W54 is the residue to notice first on this patch of the target, a broad aromatic side chain carried on a strand. F63, also on a strand, adds a second aromatic, and R39 brings positive charge. D42, E47 and D56 are acidic, and a helix contributes the small residues S44, A48 and T49. A binder here meets grease and charge close together.

The target is a bacterial SprT-like domain-containing protein, and the sequence shown may be only one of its domains. Every structure and every binding outcome described here is computed; nothing has been measured at the bench.

Target sequence: MPECERYCKTSKLGNMKQPQKAKPRPKRLRVMNLNWSVRFMDQSCKEATQSWGWCDYGDQTIFICEDQKPDAMADTFLHEVLHAIVYSLGANVKEEENIVHRMATGLCTVWKQNPSAFKWWESLL

The binder is a 65-residue minibinder, mostly strands with one helix. At the outset the model cannot place it on the target with any confidence, so its early contacts are unknown.

Starting binder: SNPDEITVRLPGGVLLIFLPETVSLEELERVVDEARGTDPKEVRLSRMKIEGEPRYVIRVVYYPQ

Folding the sequences together gives this model.
Amino acid sequence: MPECERYCKTSKLGNMKQPQKAKPRPKRLRVMNLNWSVRFMDQSCKEATQSWGWCDYGDQTIFICEDQKPDAMADTFLHEVLHAIVYSLGANVKEEENIVHRMATGLCTVWKQNPSAFKWWESLL
Amino acid sequence: SNPDEITVRLPGGVLLIFLPETVSLEELERVVDEARGTDPKEVRLSRMKIEGEPRYVIRVVYYPQ
Repeated sequence: MPECERYCKTSKLGNMKQPQKAKPRPKRLRVMNLNWSVRFMDQSCKEATQSWGWCDYGDQTIFICEDQKPDAMADTFLHEVLHAIVYSLGANVKEEENIVHRMATGLCTVWKQNPSAFKWWESLL
Repeated sequence: SNPDEITVRLPGGVLLIFLPETVSLEELERVVDEARGTDPKEVRLSRMKIEGEPRYVIRVVYYPQ
């Protein structure tokens, strides 16, 4: 019966996930000269809206579906921030959605691969 | 119109209409019927929470121009 006890102990250990320290989610965000609200939506958001996030330019609000893995949520957040930047610049960006999508993913990846470089960069701001 | 109704336009001819959970079923049906009257490709009624507060959301998709 040691196999059963070992399996049961492993199952309990497998359910005891180490707590992840989550930093507070932003509620507001300054993008250039404009103030934006950030709001998070529950697990049904993707099904209800068919979107992982969006900008409401009229109310200057960024909406993020919280039912995402952390790296996907970071990608979505940056995606919406890039749209907000384009809005603040008054730019007419050709194929904005495609470019913003690729840039958000690329930037998140480069940041994740180079944490020390981006800590140095932040120290200069 | 309902002063608590919020409409958001998304890319691709998509409209989201949000209503508080406290609206009557009659009001909810009226808003859905009005959306269906605009000749959409699809109308879907769902619920979601925004900052923990439930809302009805009506997603309306239009045909491309």

The first step makes two replacements on binder strand 3, M48Y and K49V. Benchmarked against the starting design, the variant is predicted to rank lower for binding. M48 gives up a flexible, greasy side chain for an aromatic one, and K49 loses its positive charge. Neither version has a trustworthy placement, so contacts cannot explain the result. The starting design stays the best so far.

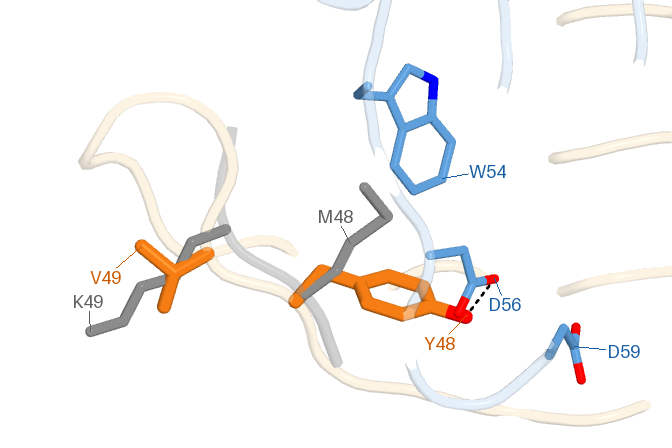
Close-up of M48Y and K49V, old side chains gray, new ones orange and target residues W54, D56 and D59 blue, with the old binder laid onto the new pose. The close-ups each come from a single predicted structure, whose polar contacts are dashed; a bond that most other predictions lack is treated as absent in the text.

Next come L16D on strand 2 and M48A on strand 3. Against the best design so far, the pair is predicted to leave a poorer binder. L16D puts a charge where there was a greasy side chain, and M48A trims a long side chain to a stub. Again no reliable placement shows what either residue touches, and the design is not carried forward.

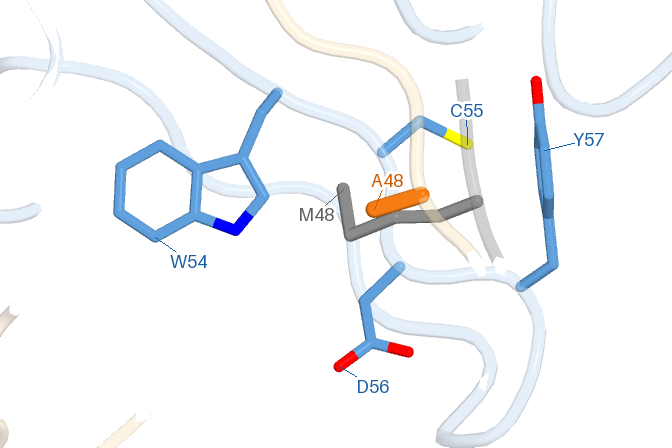
Close-up of M48A with target residues W54, C55, D56 and Y57, the old binder laid onto the new pose.

The following step combines L16M on strand 2 with R44A and K49R on strand 3. The predicted binding outlook is likely negative. L16M and K49R are mild swaps that keep grease and charge respectively, while R44A removes a charge altogether. Without a dependable pose the loss cannot be assigned to any of them, and the starting design remains the one to build on.

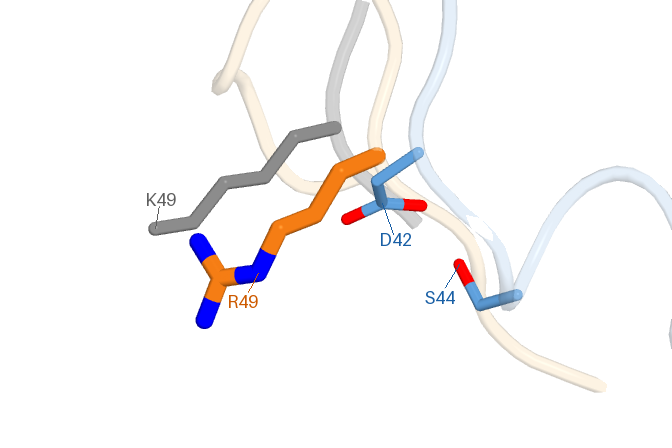
Close-up of K49R with target residues D42 and S44.

Now R47T, on strand 3, joins E51D, in the loop just after it. Carrying both, the complex is predicted to be more stable than the best design so far, and this becomes the new best. The binder now has a confident placement. T47 only grazes the target's S44 and A48. D51 does much more: it forms a salt bridge with R39, its side chain hydrogen-bonds to the backbone of F40, and the two backbones bond to each other. An acid opposite R39 probably helps, but E51 was already acidic, so charge alone does not account for the change.

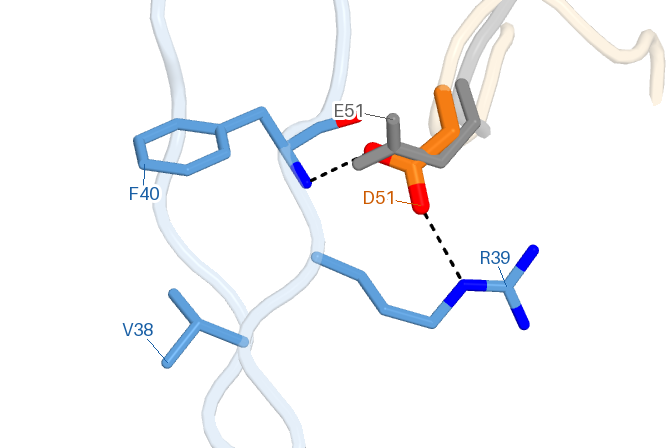
Close-up of E51D with target residues V38, R39 and F40.

T7D on strand 1 and F18I on strand 2 come together. According to the structural model, they sharply decrease predicted binding to the target, and the confident placement is lost. Before the change, T7 lightly touches the target's D56 and F18 lies against W54. An aspartate at position 7 would bring like charge towards D56, a plausible cost, though the smaller side chain at 18 could also be to blame. Neither replacement is kept.

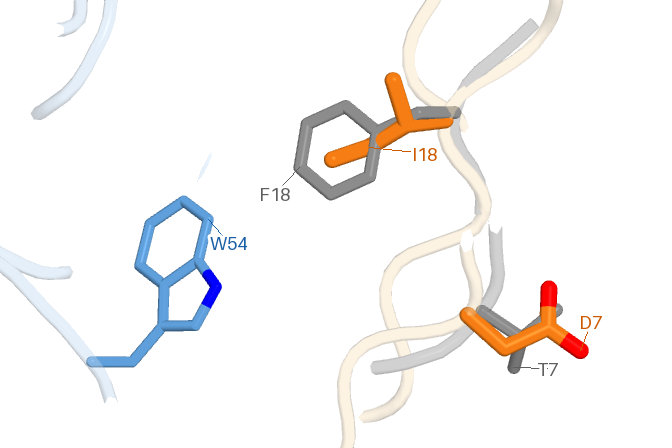
Close-up of T7D and F18I with target residue W54, the variant laid onto the earlier design's pose.

The next step makes three replacements: N2L near the start of the chain, E27D on the helix and R55Y on strand 4. Benchmarked against the best design so far, the variant is predicted to rank higher for binding, and it is carried forward. Positions 2 and 27 have no steady contact with the target before or after. R55 sits close to the target's R39, two positive charges side by side; Y55 hydrogen-bonds to R39 instead. Relief of that repulsion is a reasonable inference. V57, which is unchanged, also comes to rest against A48.

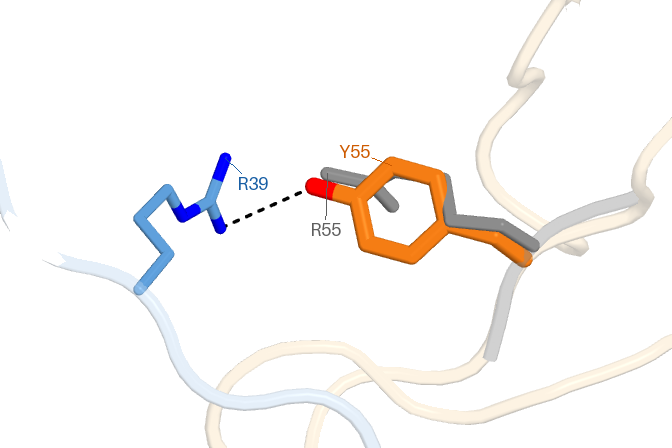
Close-up of R55Y with target residue R39.

F18I returns, this time with G13N in a loop. Against the best design so far, the pair is predicted to leave a much better binder, which becomes the new best. N13 does not reach the target. F18 contacts T49 and W54, while I18 keeps only W54, so the benefit is not in its own contacts. It may lie in how the binder resettles: I6 now meets F63, R44 forms a salt bridge with E47, and M48 rests on A48. The smaller side chain might allow this, but G13N is not separated from it.

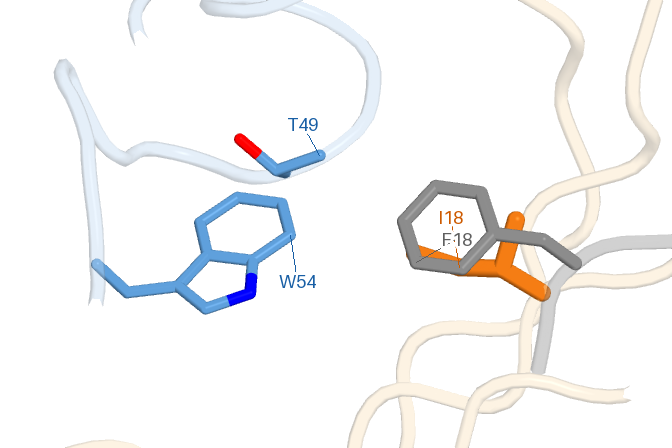
Close-up of F18I with target residues T49 and W54.

T47Y on strand 3 is paired with R59N on strand 4. The predicted binding outlook is strongly negative. Y47 grazes S44 and A48 just as T47 did. R59 had packed against T49 and Q50 and hydrogen-bonded to the backbone of T49; N59 manages only a hydrogen bond to the backbone of A48. Its shorter side chain probably covers less of the target. The salt bridge between R44 and E47 also disappears, while V8 gains contact with D56. The previous best stands.

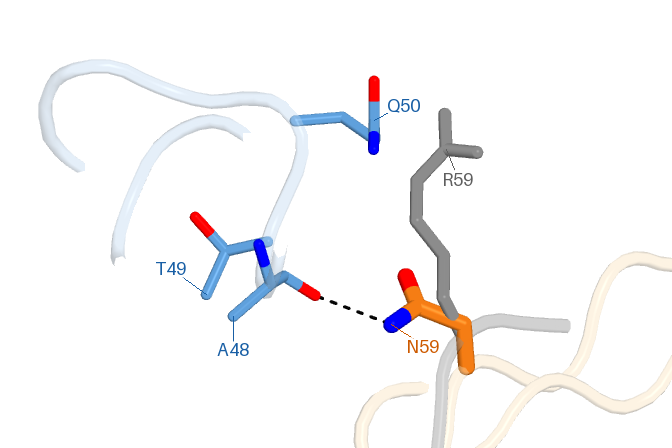
Close-up of R59N with target residues A48, T49 and Q50.

D4G and E5Q sit side by side in the loop before strand 1. Carrying both, the complex is predicted to be more stable than the best design so far, and the pair is kept. Together they remove two negative charges, but neither residue steadily touches the target before or after, so the contacts give no reason for the gain.

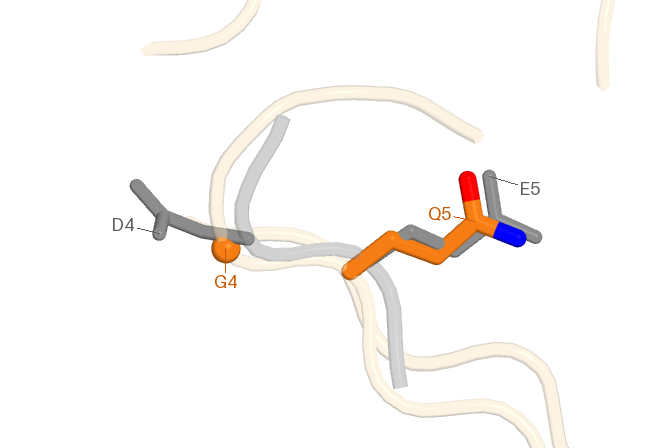
Close-up of D4G and E5Q, with no target residue close enough to be drawn.

D51L, in the loop after strand 3, comes with R59H on strand 4. According to the structural model, the two greatly decrease predicted binding to the target, and the confident placement goes. D51 had its salt bridge with R39 and its bonds to F40, while R59 held T49 and Q50. Leucine has no charge to offer R39, a likely part of the loss, though R59H may share it. The best design is unchanged.

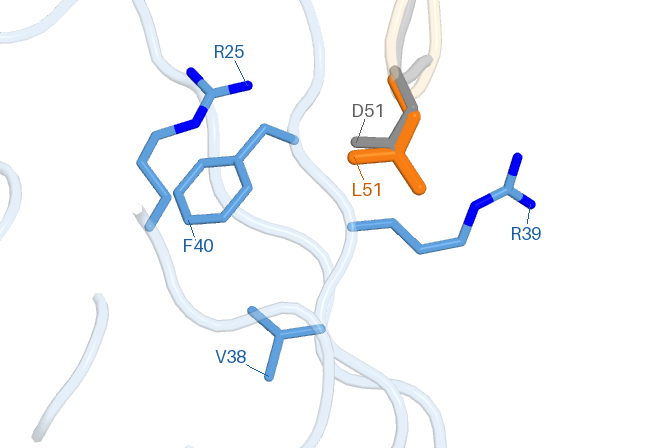
Close-up of D51L with target residues R25, V38, R39 and F40, the variant laid onto the earlier design's pose.

T7D appears again, now with N13G, which restores the original loop glycine. Benchmarked against the best design so far, this variant is predicted to rank lower for binding. T7's light touch on D56 is gone, in keeping with two acids avoiding each other. Position 13 has no target contact either way, yet its share cannot be excluded. Neither replacement is carried forward.

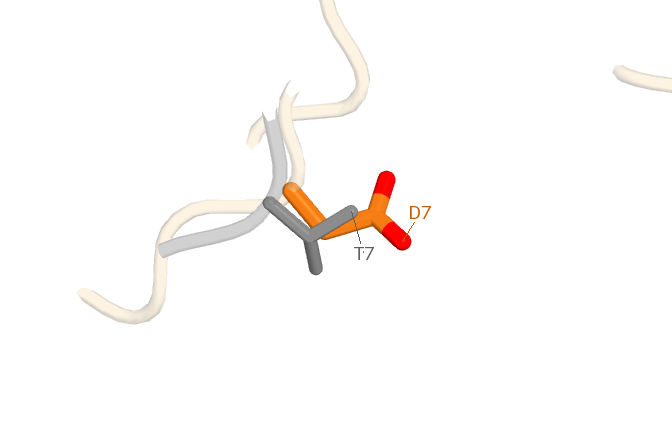
Close-up of T7D, with no target residue close enough to be drawn.

Three strands change at once with T7N, M48W and Y55T. Against the best design so far, they are predicted to leave a much poorer binder, with no dependable placement. M48 had been nestled among M41, S44, C45, A48 and T49, and Y55 had been bonded to R39. Tryptophan may simply be too bulky for the space M48 fills, but three replacements together leave the blame open. The best design stays put.

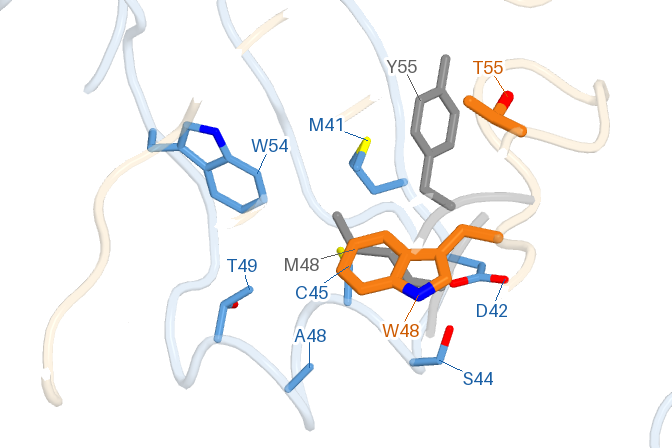
Close-up of M48W and Y55T with target residues M41, D42, S44, C45, A48, T49 and W54.

L10I on strand 1 is combined with K49W on strand 3. The predicted binding outlook is strongly negative. The listed contacts barely hint at this: I10 still lies against W54, and W49 still packs on D42 and keeps the backbone hydrogen bonding there. What does vanish is lysine's positive charge beside an acidic residue, which may matter. This pair is dropped.

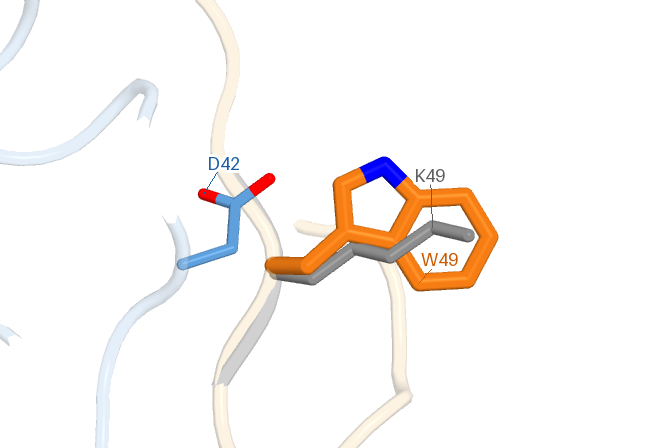
Close-up of K49W with target residue D42.

T7V on strand 1 and R59K on strand 4 follow. Carrying them, the complex is predicted to be less stable than the best design so far. V7 loses the light touch on D56. K59 keeps the positive charge but only packs on Q50, without R59's hydrogen bonds to Q50 and the backbone of T49. Charge alone therefore seems not to replace arginine, and the earlier design is retained.

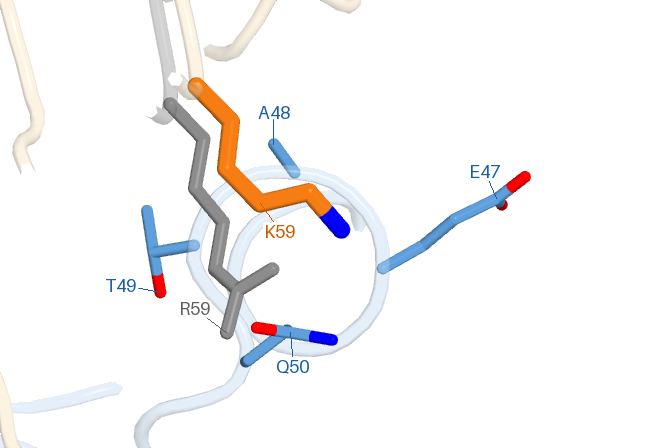
Close-up of R59K with target residues E47, A48, T49 and Q50.

Three neighbours change together: K49F and I50H on strand 3, and D51E in the loop beyond. According to the structural model, they greatly decrease predicted binding to the target, and the placement is no longer reliable. I50 had packed against R39 and F63, where a more polar histidine is probably a poorer partner for the aromatic ring. K49 and D51 lose their contacts too, so the damage cannot be divided. None of the three is kept.

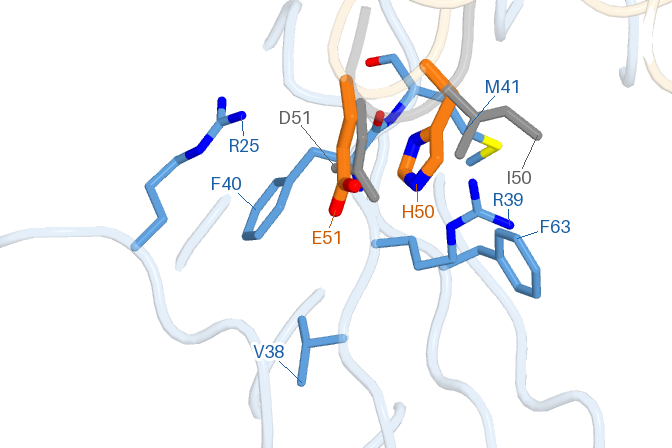
Close-up of I50H and D51E with target residues R25, V38, R39, F40, M41 and F63, the variant laid onto the earlier design's pose.

T7K on strand 1 meets Y55D on strand 4. Benchmarked against the best design so far, the variant is predicted to rank far lower for binding. On charge alone both look attractive, lysine near D56 and aspartate near R39, yet neither makes a steady contact. Aspartate is much smaller than tyrosine and may fall short of R39. The best design is again unchanged.

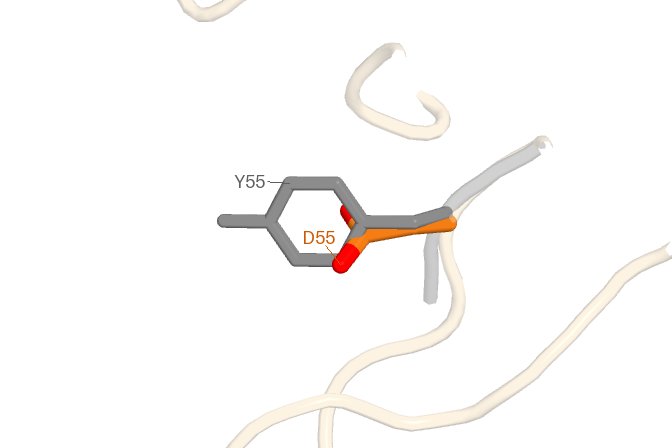
Close-up of Y55D, the old binder laid onto the new pose, with no target residue close enough to be drawn.

The last step joins L16M on strand 2 to K49S on strand 3. Against the best design so far, the pair is predicted to leave a poorer binder. M16 still packs on T49 and W54, S49 keeps the contacts with D42, and V8 even gains D56. Serine does lack lysine's charge beside D42, a possible cost that the contacts do not settle.

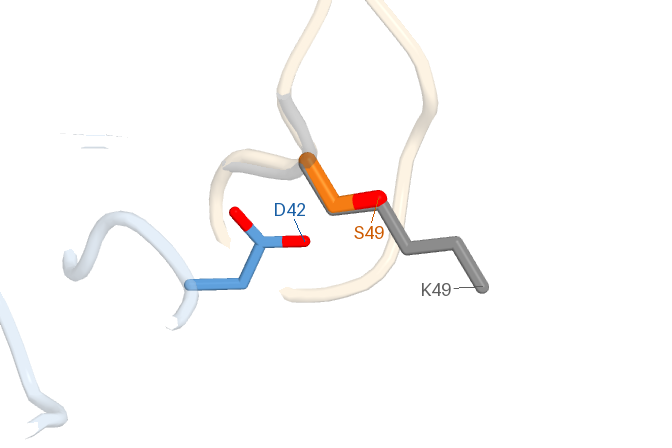
Close-up of K49S with target residue D42.

The overall best is therefore the design reached with D4G and E5Q, predicted to bind far better than the starting one. It also carries N2L, G13N, F18I, E27D, R47T, E51D and R55Y.

Final binder: SLPGQITVRLPGNVLLIILPETVSLEDLERVVDEARGTDPKEVRLSTMKIDGEPYYVIRVVYYPQ

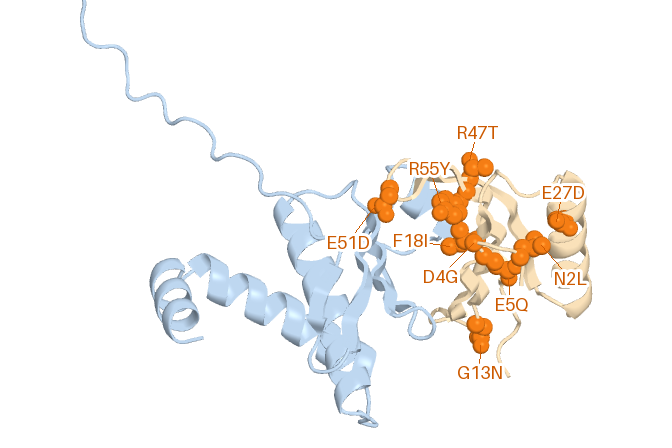
The whole final complex, target pale blue and binder pale orange, with the side chains that differ from the start shown as orange spheres.

The predictions favor a binder that gives this target grease in the middle and well-chosen polar groups around it. V8, L10, L16 and I18 gather on W54, I6 and I50 meet F63, and M48 fills the space beside M41 and the helix, with V57 on A48. These positions call for greasy side chains of moderate size. At 48, alanine, tyrosine and tryptophan all appear only in losing steps.

Around that core, position 51 favors aspartate, which pairs with R39 and F40; leucine and glutamate both fare worse in combination. Position 55 favors tyrosine, bonded to R39, over threonine or aspartate, and a positive charge there is best avoided. Position 59 favors arginine, since asparagine, histidine and lysine all accompany losses. Lysine is the safest choice at 49, beside D42, and threonine at 7, near D56, where aspartate, asparagine, valine and lysine all come with setbacks.

Every step changes at least two residues, so these are preferences rather than proofs. The gains that came with replacements far from the target also warn that contacts do not tell the whole story.